# Mutations in a minibinder against a YopX family protein

The target is a YopX family protein from Prevotella sp. E13-27.

Target sequence: MRKYKFRGQDVNGWHYGDLQHRKTVLLHRVGITIDNRGTTVFYTCNPDSIGIGTGIMDINARKASDTINEIFEGDILRMPDREFFHSEIIGLVVYFNGSFVIASDPDNIETCSKWNLYDAVHGEKAYVIGNIMENPELLRGYKQEQSKT

Starting binder sequence: DELEREVLREVREDSGQLEQVAAYLRKNGLSVSEVLSDPELLEELAENVYIAEQEARIIAEYMIRSGILPPAQ

This is the structural model for those sequences.
């Protein structure tokens, strides 16, 4: 049975687990619930940081590691593209029109260049280089390179 | 009141919120007492752990009352 995984960020960094919404009298919160040795712990997260796992693995990762990590919404990927020898294609993983894509400019999602995530990873050797919460500057650099084409 | 009762029930049943508040205080070199005495510090705490200011106050007061304190700076 496949289980969906979510992530969210707080002051301690990233938590990976189940998405949960909680409500007090005053506030509706979103966060990640983790099973810690039979005890469930809930971490309230920045709502902007919440992302679902894509089910696609970062098989081309550039870090020496025995662990291949799942790609999540909000990850930023680099796509080697031989048409751009002096620049690289970089984009944000988003869910768009029924599939996960790498979007070159998520602020203009309807019109920007987009690549199917599975095809980019398996056909174009795309790999994760960061995420929108920690590395937003990576997309600004990509926009500059993309506009030259 | 009802809010305090709800907040404290959650905190007693799940350590996550206390962990987040303690981590924030530690990273910023703040004590619980400093945060309770300065409205701007309380507001910043609440924003960075994604809760309401009233909830943050309740939790901070609970931490003092219960002896659950991060290391002082």
């Amino acid at each position: 049975m496949r289980k969906y995984k979510f992530r969210g960020q707080d002051v301690n960094g990233w938590h990976y687990g189940d998405l949960q919404h909680r409500k007090t009298v005053l506030l509706h919160r979103v966060g990640i619930t983790i099973d810690n040795r039979g005890t469930t712990v809930f971490y309230t997260c920045n709502p902007d940081s919440i992302g679902i796992g894509t089910g696609i693995m970062d098989i081309n990762a550039r870090k020496a590691s025995d662990t291949i990590n799942e790609i999540f919404e909000g990850d930023i990927l680099r796509m080697p593209d031989r048409e751009f020898f002096h620049s690289e294609i970089i984009g944000l993983v988003v869910y768009f029109n029924g599939s996960f894509v790498i979007a070159s400019d998520p602020d203009n999602i309807e019109t920007c260049s987009k690549w199917n995530l599975y095809d980019a990873v398996h056909g174009e050797k795309a790999y994760v280089i960061g995420n929108i919460m920690e590395n937003p500057e990576l997309l600004r650099g990509y926009k500059q390179e993309q506009s030259k084409t | 009141d009802e809010l305090e009762r709800e907040v404290l029930r959650e905190v007693r049943e799940d350590s996550g919120q206390l962990e987040q508040v303690a981590a924030y205080l530690r990273k910023n070199g703040l004590s619980v007492s400093e945060v309770l005495s300065d409205p701007e510090l309380l507001e910043e705490l609440a924003e960075n752990v994604y809760i309401a200011e009233q909830e943050a106050r309740i939790i901070a007061e609970y931490m003092i009352r219960s002896g659950i304190l991060p290391p002082a700076q």

All structures and binding outcomes described here are computed predictions, not experimental measurements.

## Glu55 to Asp

The starting design serves as the first reference. In its helix 5, Glu55 hydrogen bonds to and rests against target Thr24. Predicted affinity for the target falls sharply following mutation of Glu55 to Asp.

The mutant cannot be placed on the target with confidence. Aspartate keeps the negative charge but is one methylene shorter, which suggests that the reach of this side chain matters. Glu55 is retained.

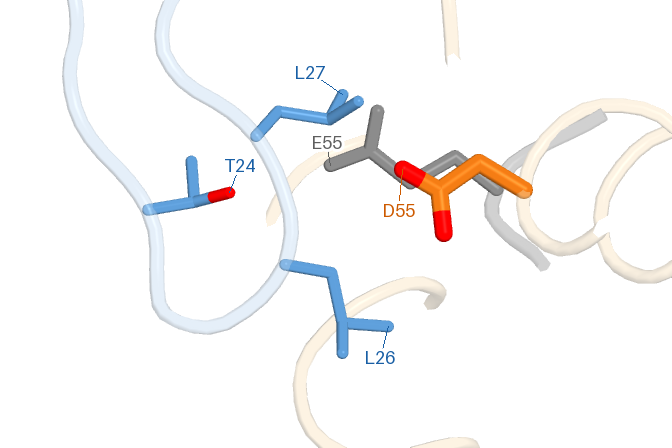
Binder Glu55 (gray) to Asp (orange), with target Thr24, Leu26 and Leu27 in blue. Dashes in these pictures mark polar contacts in a single prediction; a bond that most other predictions lack is treated as absent in the text.

## Glu34 to Gln

Binder Glu34, in helix 3, has no persistent contact with the target. Mutating it to Gln pushes predicted binding essentially nowhere.

Gln34 does not engage the target either, so the charge at this position probably matters little to the interface. The reference is unchanged.

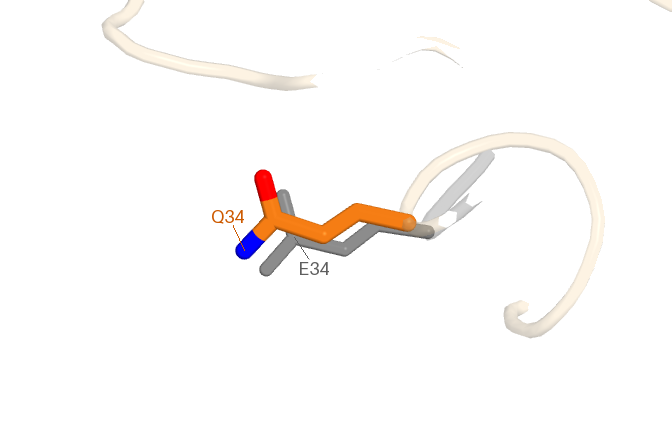
Binder Glu34 to Gln, with no target residue near enough to show.

## Leu18 to Pro and Glu43 to Lys

This mutant combines Leu18 to Pro in binder helix 2 with Glu43 to Lys in helix 4. Neither original residue touches the target consistently. In the presence of both mutations, predicted binding appears greatly enhanced.

The new residues also lack lasting contacts, but the interface shifts near position 18. Binder Asp14 and Gly16 gain backbone-to-backbone hydrogen bonds with target Phe42, while Asp14 gives up its earlier hydrogen bond to that backbone and its packing against target Val41 and Phe42. Proline restricts the main chain and, near the start of a helix, may hold the preceding segment in a shape that pairs with the target strand. Neither mutation is tested alone, however, so neither can be given the credit. The double mutant becomes the reference.

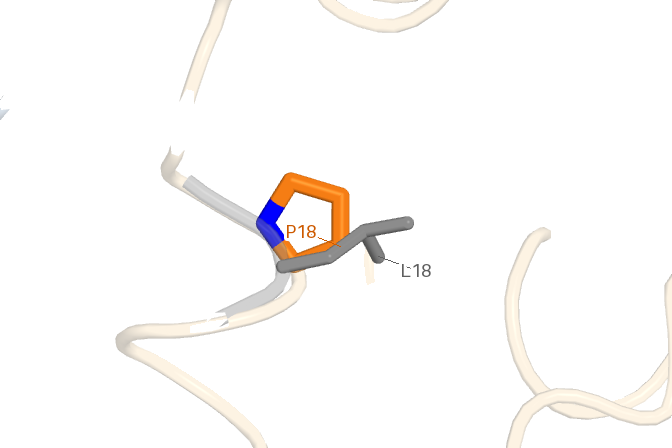
Binder Leu18 to Pro, with no target residue within drawing distance.

## Glu55 to Asp in the Pro18/Lys43 background

Binder Glu55 still hydrogen bonds to and lies against target Thr24. Relative to the new reference, computed affinity decreases steeply following its mutation to Asp.

Again, no reliable bound arrangement emerges. The backbone pairing with target Phe42 apparently cannot compensate for a shorter side chain in helix 5, and the mutation is discarded.

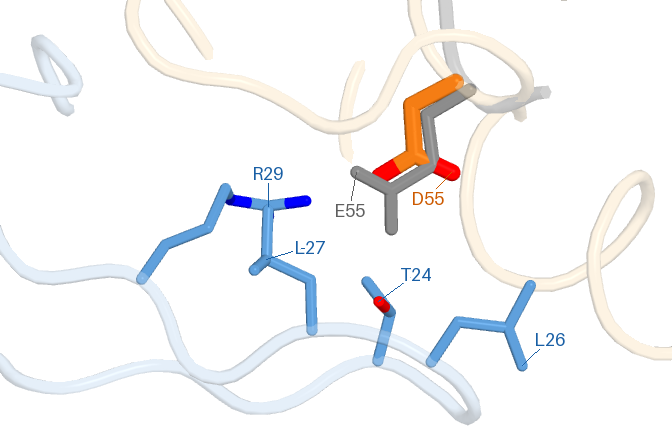
Binder Glu55 to Asp, with target Thr24, Leu26, Leu27 and Arg29.

## Ser66 to Gln

Ser66 lies farther along binder helix 5 and makes no stable contact with the target. Basically, changing it to Gln leaves modelled binding where it is.

The longer amide side chain finds no partner, consistent with a position outside the interface. The reference keeps Ser66.

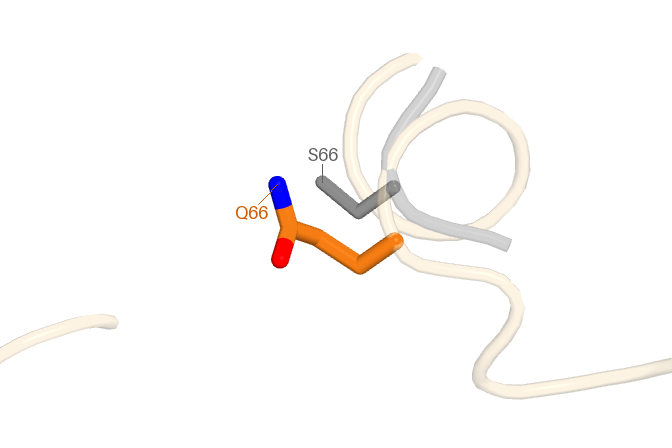
Binder Ser66 to Gln, with no target residue close enough to appear.

## Asp14 to Gly

Asp14, in the loop before binder helix 2, forms a salt bridge with target Arg22 and pairs its backbone with that of target Phe42. With Gly in its place, predicted binding appears severely diminished.

The modelled complex is too uncertain for contacts to be assigned. Glycine removes the carboxylate that complements Arg22 and makes the loop more flexible, and either effect could contribute. Asp14 stays.

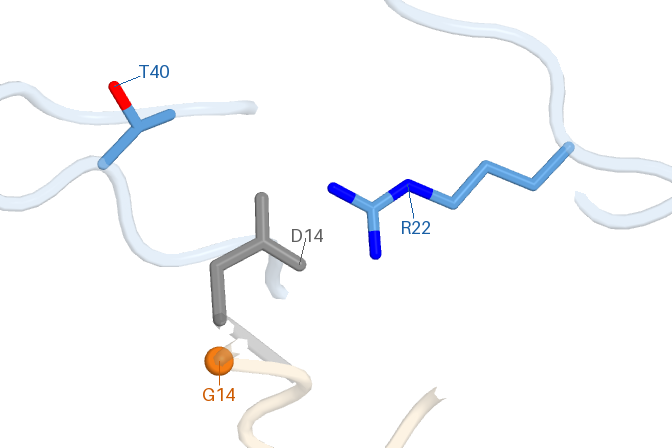
Binder Asp14 to Gly, with target Arg22 and Thr40.

## Ala52 to Gly

Ala52, in the loop before binder helix 5, sits against target Leu26. Predicted affinity drops far below that of the reference following its mutation to Gly.

The mutant has no well-defined position on the target. The alanine methyl group probably supplies a close hydrophobic fit to Leu26, and its removal may also loosen the loop. The mutation is not kept.

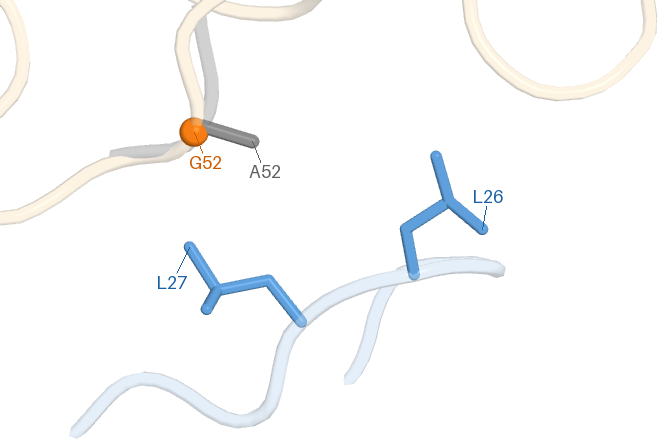
Binder Ala52 to Gly, with target Leu26 and Leu27.

## Gln17 to Met

In the reference, Gln17 of binder helix 2 only grazes target Arg29 and Thr44. Mutating it to Met pushes computed binding downward.

Met17 packs against Arg29, so the contacts alone do not explain the decline. An added contact need not improve a design, and the reference is unchanged.

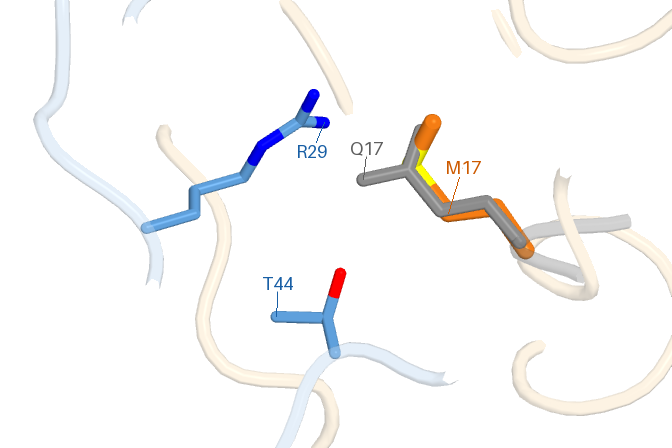
Binder Gln17 to Met, with target Arg29 and Thr44.

## Ala23 to Asn

Ala23, in binder helix 2, lightly brushes Val11 and Asn12 in a target loop. In the presence of Asn at this position, modelled binding appears diminished.

Asn23 presses against Asn12 without forming a hydrogen bond. One possible reading is that the larger polar group crowds the loop and sheds water without gaining a partner. Ala23 remains in the reference.

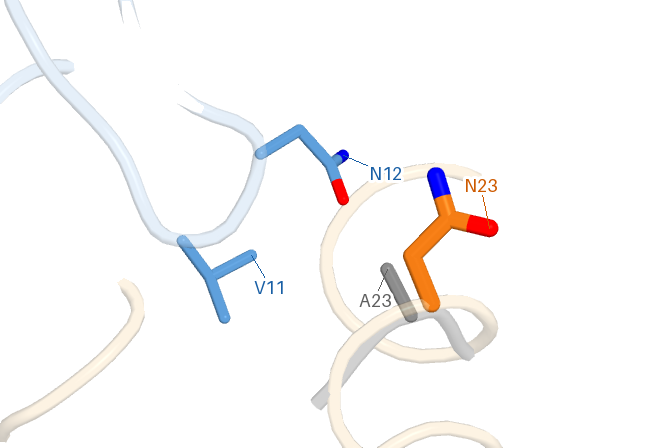
Binder Ala23 to Asn, with target Val11 and Asn12.

## Gln54 to Ile

Gln54, in binder helix 5, lies against target Leu26. Expected affinity for the target decreases greatly following its mutation to Ile.

No dependable complex is obtained. Although isoleucine is hydrophobic like Leu26, it branches close to the backbone and may not fit where the longer, flexible glutamine does. Gln54 is retained.

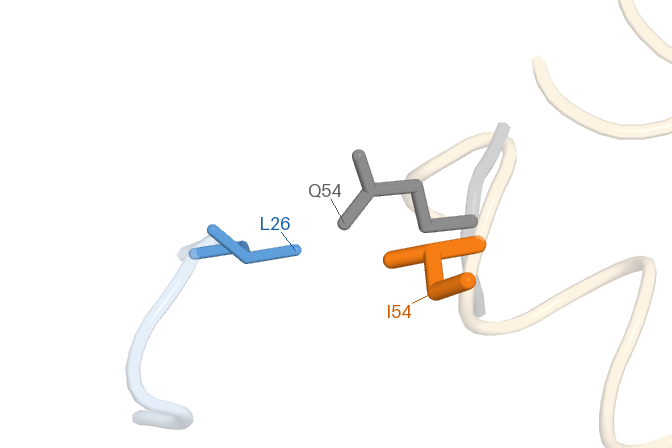
Binder Gln54 to Ile, with target Leu26.

## Tyr24 to Phe

Tyr24, in binder helix 2, makes only marginal contact with target Val11. In essence, mutating it to Phe moves predicted binding neither up nor down.

Phe24 meets Val11 just as lightly, and binder Gln20 gains packing against target Asp10. The tyrosine hydroxyl seems dispensable, but the mutation is not carried forward.

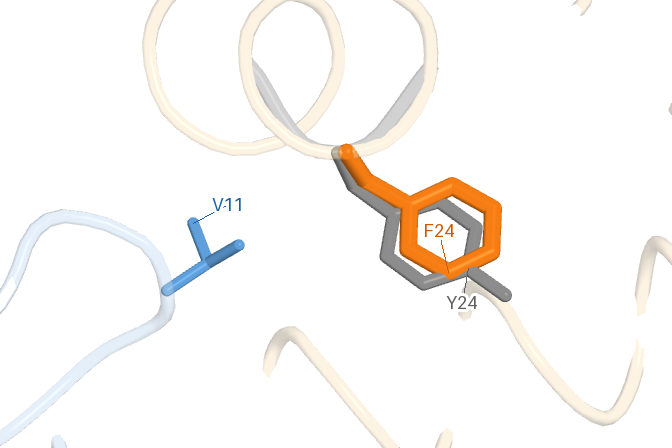
Binder Tyr24 to Phe, with target Val11.

## Gln20 to Arg

Gln20, in binder helix 2, hydrogen bonds to target Asp10 and the backbone of target Thr44 while resting on target Tyr43. With Arg at this position, computed binding appears strongly diminished.

The mutant's placement on the target is uncertain. Arginine could in principle pair with Asp10, but it is probably too long for this site, and its side chain cannot both donate and accept hydrogen bonds as an amide does. Gln20 stays.

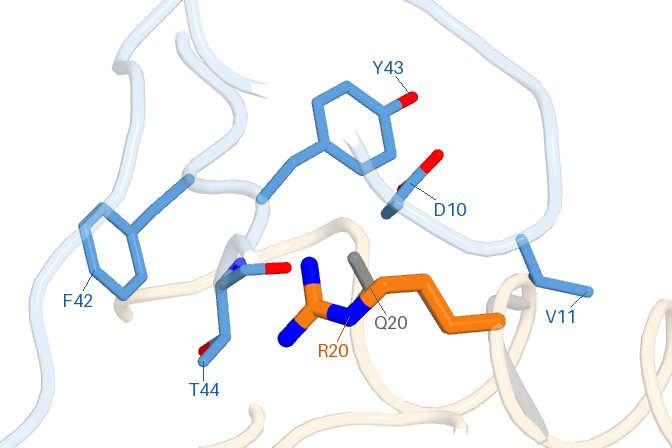
Binder Gln20 to Arg, overlaid on the reference pose, with target Asp10, Val11, Phe42, Tyr43 and Thr44.

## Leu3 to Phe and Ile51 to Thr

Leu3, in binder helix 1, nestles against target Thr24, Val25 and Leu26, while binder loop residue Ile51 skims target Leu27 and Arg29. Following mutation of Leu3 to Phe and Ile51 to Thr, predicted affinity is far lower than that of the reference.

Phe3 contacts Leu26 and Leu27 instead, and Thr51 keeps the same faint contacts. Binder Glu55 loses its hydrogen bond to Thr24, and binder Ala52 and Glu19 lose their packing on target Leu26 and Tyr43, respectively. New contacts appear from binder Gln17, Gln20 and Glu55 to target Arg29, Asp10 and Leu27, respectively, but evidently do not compensate. The bulky ring may shift the binder along the target loop, although the effects of the two mutations cannot be separated. Both are discarded.

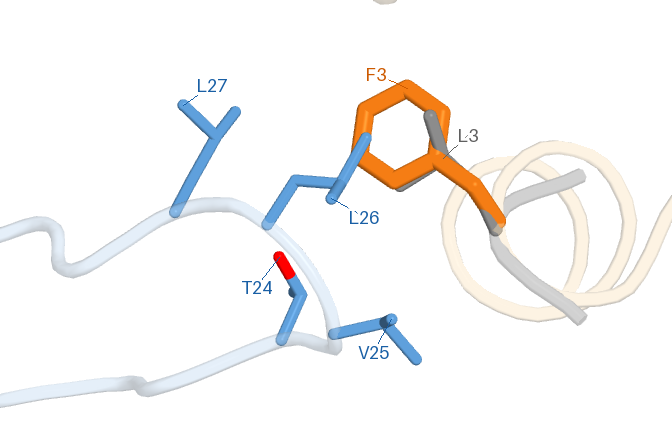
Binder Leu3 to Phe, with target Thr24, Val25, Leu26 and Leu27.

## Ala23 to Ser

Binder Ala23, in helix 2, is just within reach of target Val11 and Asn12. Basically, changing it to Ser pushes predicted binding upward.

Ser23 forms a hydrogen bond with Asn12. Together with the asparagine result, this suggests a site with room for a small polar group, where a hydroxyl can bond but a larger amide fits poorly. This mutant becomes the reference.

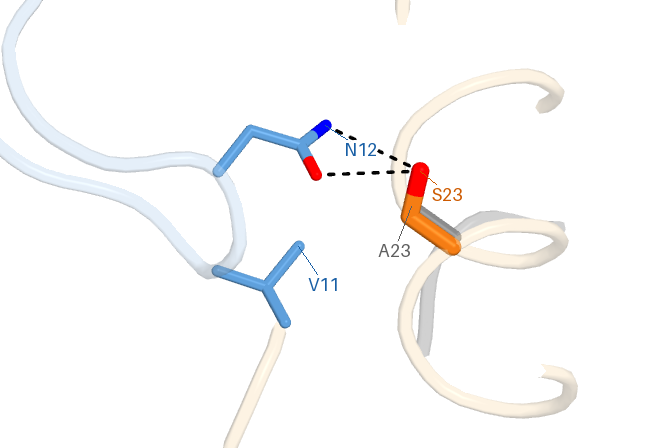
Binder Ala23 to Ser, with target Val11 and Asn12.

## Glu55 to Asp in the Ser23 background

Binder Glu55 retains its hydrogen bond and packing with target Thr24 in the updated reference. In the presence of Asp55, modelled binding appears much diminished.

Here the complex can be interpreted, and Asp55 scarcely reaches Thr24. Binder Leu3 and Ala52 lose their packing on target Leu26, with Ala52 moving onto target Leu27, and binder Lys27 no longer rests on target Val11. Glu55 therefore seems to help position other parts of the interface, and it is retained.

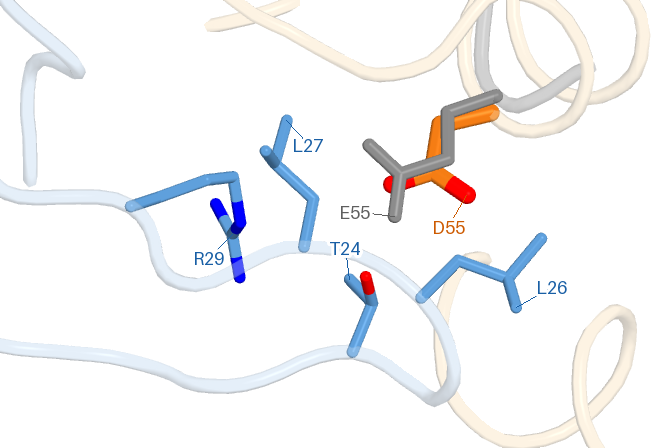
Binder Glu55 to Asp, shown beside target Thr24, Leu26, Leu27 and Arg29.

## Asp14 to Gly and Asn28 to Gln

Binder loop residue Asp14 pairs with target Arg22 and the target Phe42 backbone, whereas Asn28, in binder helix 2, has no regular partner on the target. Computed affinity decreases sharply following mutation of Asp14 to Gly and Asn28 to Gln.

Gly14 preserves the backbone hydrogen bond but loses the salt bridge, and Gln28 remains unengaged. Binder Gln17 gains a hydrogen bond to target Arg29, while binder Leu3, Glu19 and Lys27 lose packing on target Val25, Tyr43 and Val11, respectively. Because Asp14 to Gly alone is very unfavorable in an earlier reference, it is the likelier cause, suggesting that backbone pairing is insufficient without the acidic side chain. Neither mutation is kept.

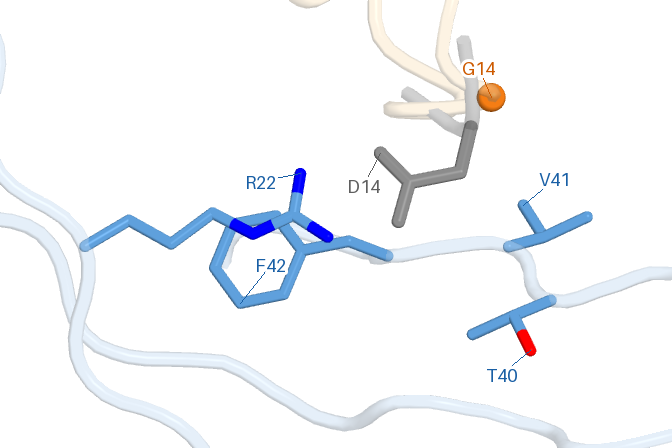
Binder Asp14 to Gly, with target Arg22, Thr40, Val41 and Phe42.

## Gln17 to Leu

In the current reference, Gln17 of binder helix 2 hydrogen bonds to target Thr44. With Leu in its place, predicted binding appears enhanced.

Leu17 gives up that bond and makes only glancing contact with target Arg29 and Thr44, but binder Ile51 now packs against Arg29. Hydrophobicity alone is an unlikely explanation, since methionine is unfavorable here in an earlier reference. The more compact, branched leucine may instead let Ile51 and Arg29 settle together. The mutant becomes the reference.

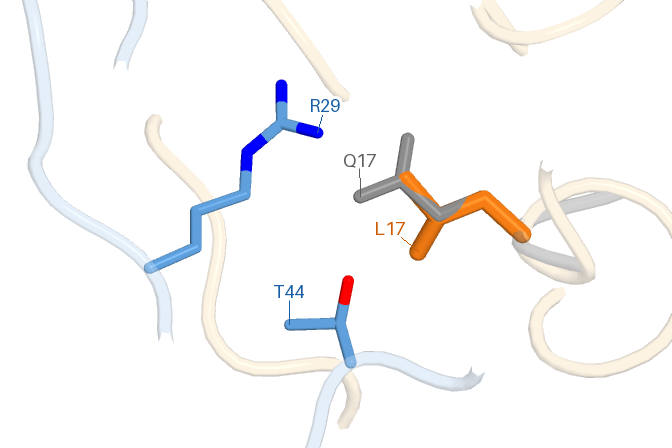
Binder Gln17 to Leu, with target Arg29 and Thr44.

## Glu55 to Asp in the Leu17 background

Binder Glu55 now forms a salt bridge with target Arg29, in addition to its hydrogen bond and packing with target Thr24. Mutating it to Asp pushes predicted binding steeply downward.

Asp55 makes neither polar interaction and only brushes Thr24, while binder Leu3 and Ala52 again lose their packing on target Leu26. Insufficient reach is a plausible explanation in every background tested. The reference is unchanged.

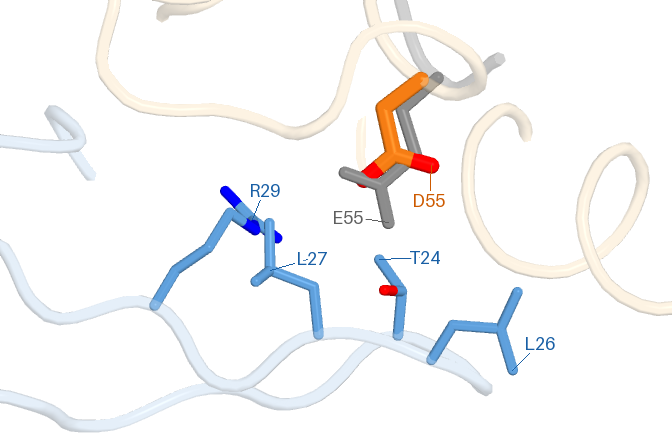
Binder Glu55 to Asp, near target Thr24, Leu26, Leu27 and Arg29.

## The final design and what the target favors

The best design carries Gln17 to Leu, Leu18 to Pro, Ala23 to Ser and Glu43 to Lys. It is predicted to bind far better than the starting design, and its interface is modelled with confidence.

Final binder sequence: DELEREVLREVREDSGLPEQVASYLRKNGLSVSEVLSDPELLKELAENVYIAEQEARIIAEYMIRSGILPPAQ

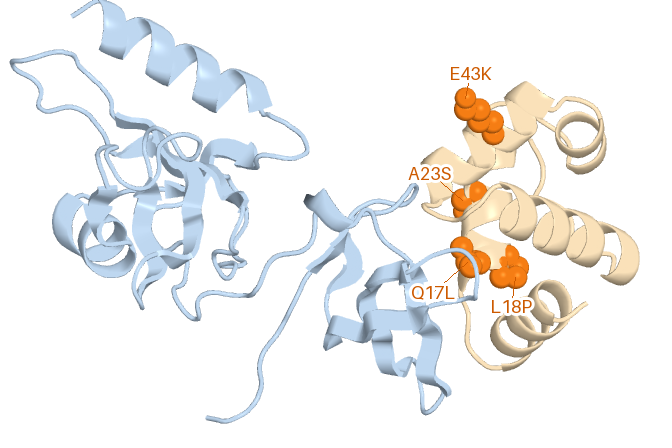
The final complex, with the target in pale blue, the binder in pale orange and the side chains that differ from the start as orange spheres.

The predictions favor acidic binder residues facing target Arg22 and Arg29. Asp14 pairs with the first, Glu55 with the second and Glu10, which is not varied, with both. Position 55 appears to need the full length of glutamate, which also reaches target Thr24. Around target Leu26, the favored arrangement is close packing by binder Leu3, Ala52 and Gln54.

Along the target strand containing Phe42, the predictions favor backbone pairing by binder Asp14 and Gly16, which arises when Pro18 and Lys43 are introduced together. In binder helix 2, they favor leucine at position 17, a glutamine at position 20 that links target Asp10 and Thr44, and a small hydroxyl side chain at position 23 for target Asn12. Binder Glu6, Glu19, Lys27, Tyr50 and Ile51 complete the modelled interface, although none is tested individually.

The predictions disfavor shortening Glu55, placing glycine at binder position 14 or 52, and introducing Met17, Arg20, Asn23, Ile54 or the combination of Phe3 and Thr51. The mutations tried at binder positions 24, 34 and 66 make little difference. Overall, the predictions favor side chains whose length and shape fit the site, since matching its charge or hydrophobicity is not enough.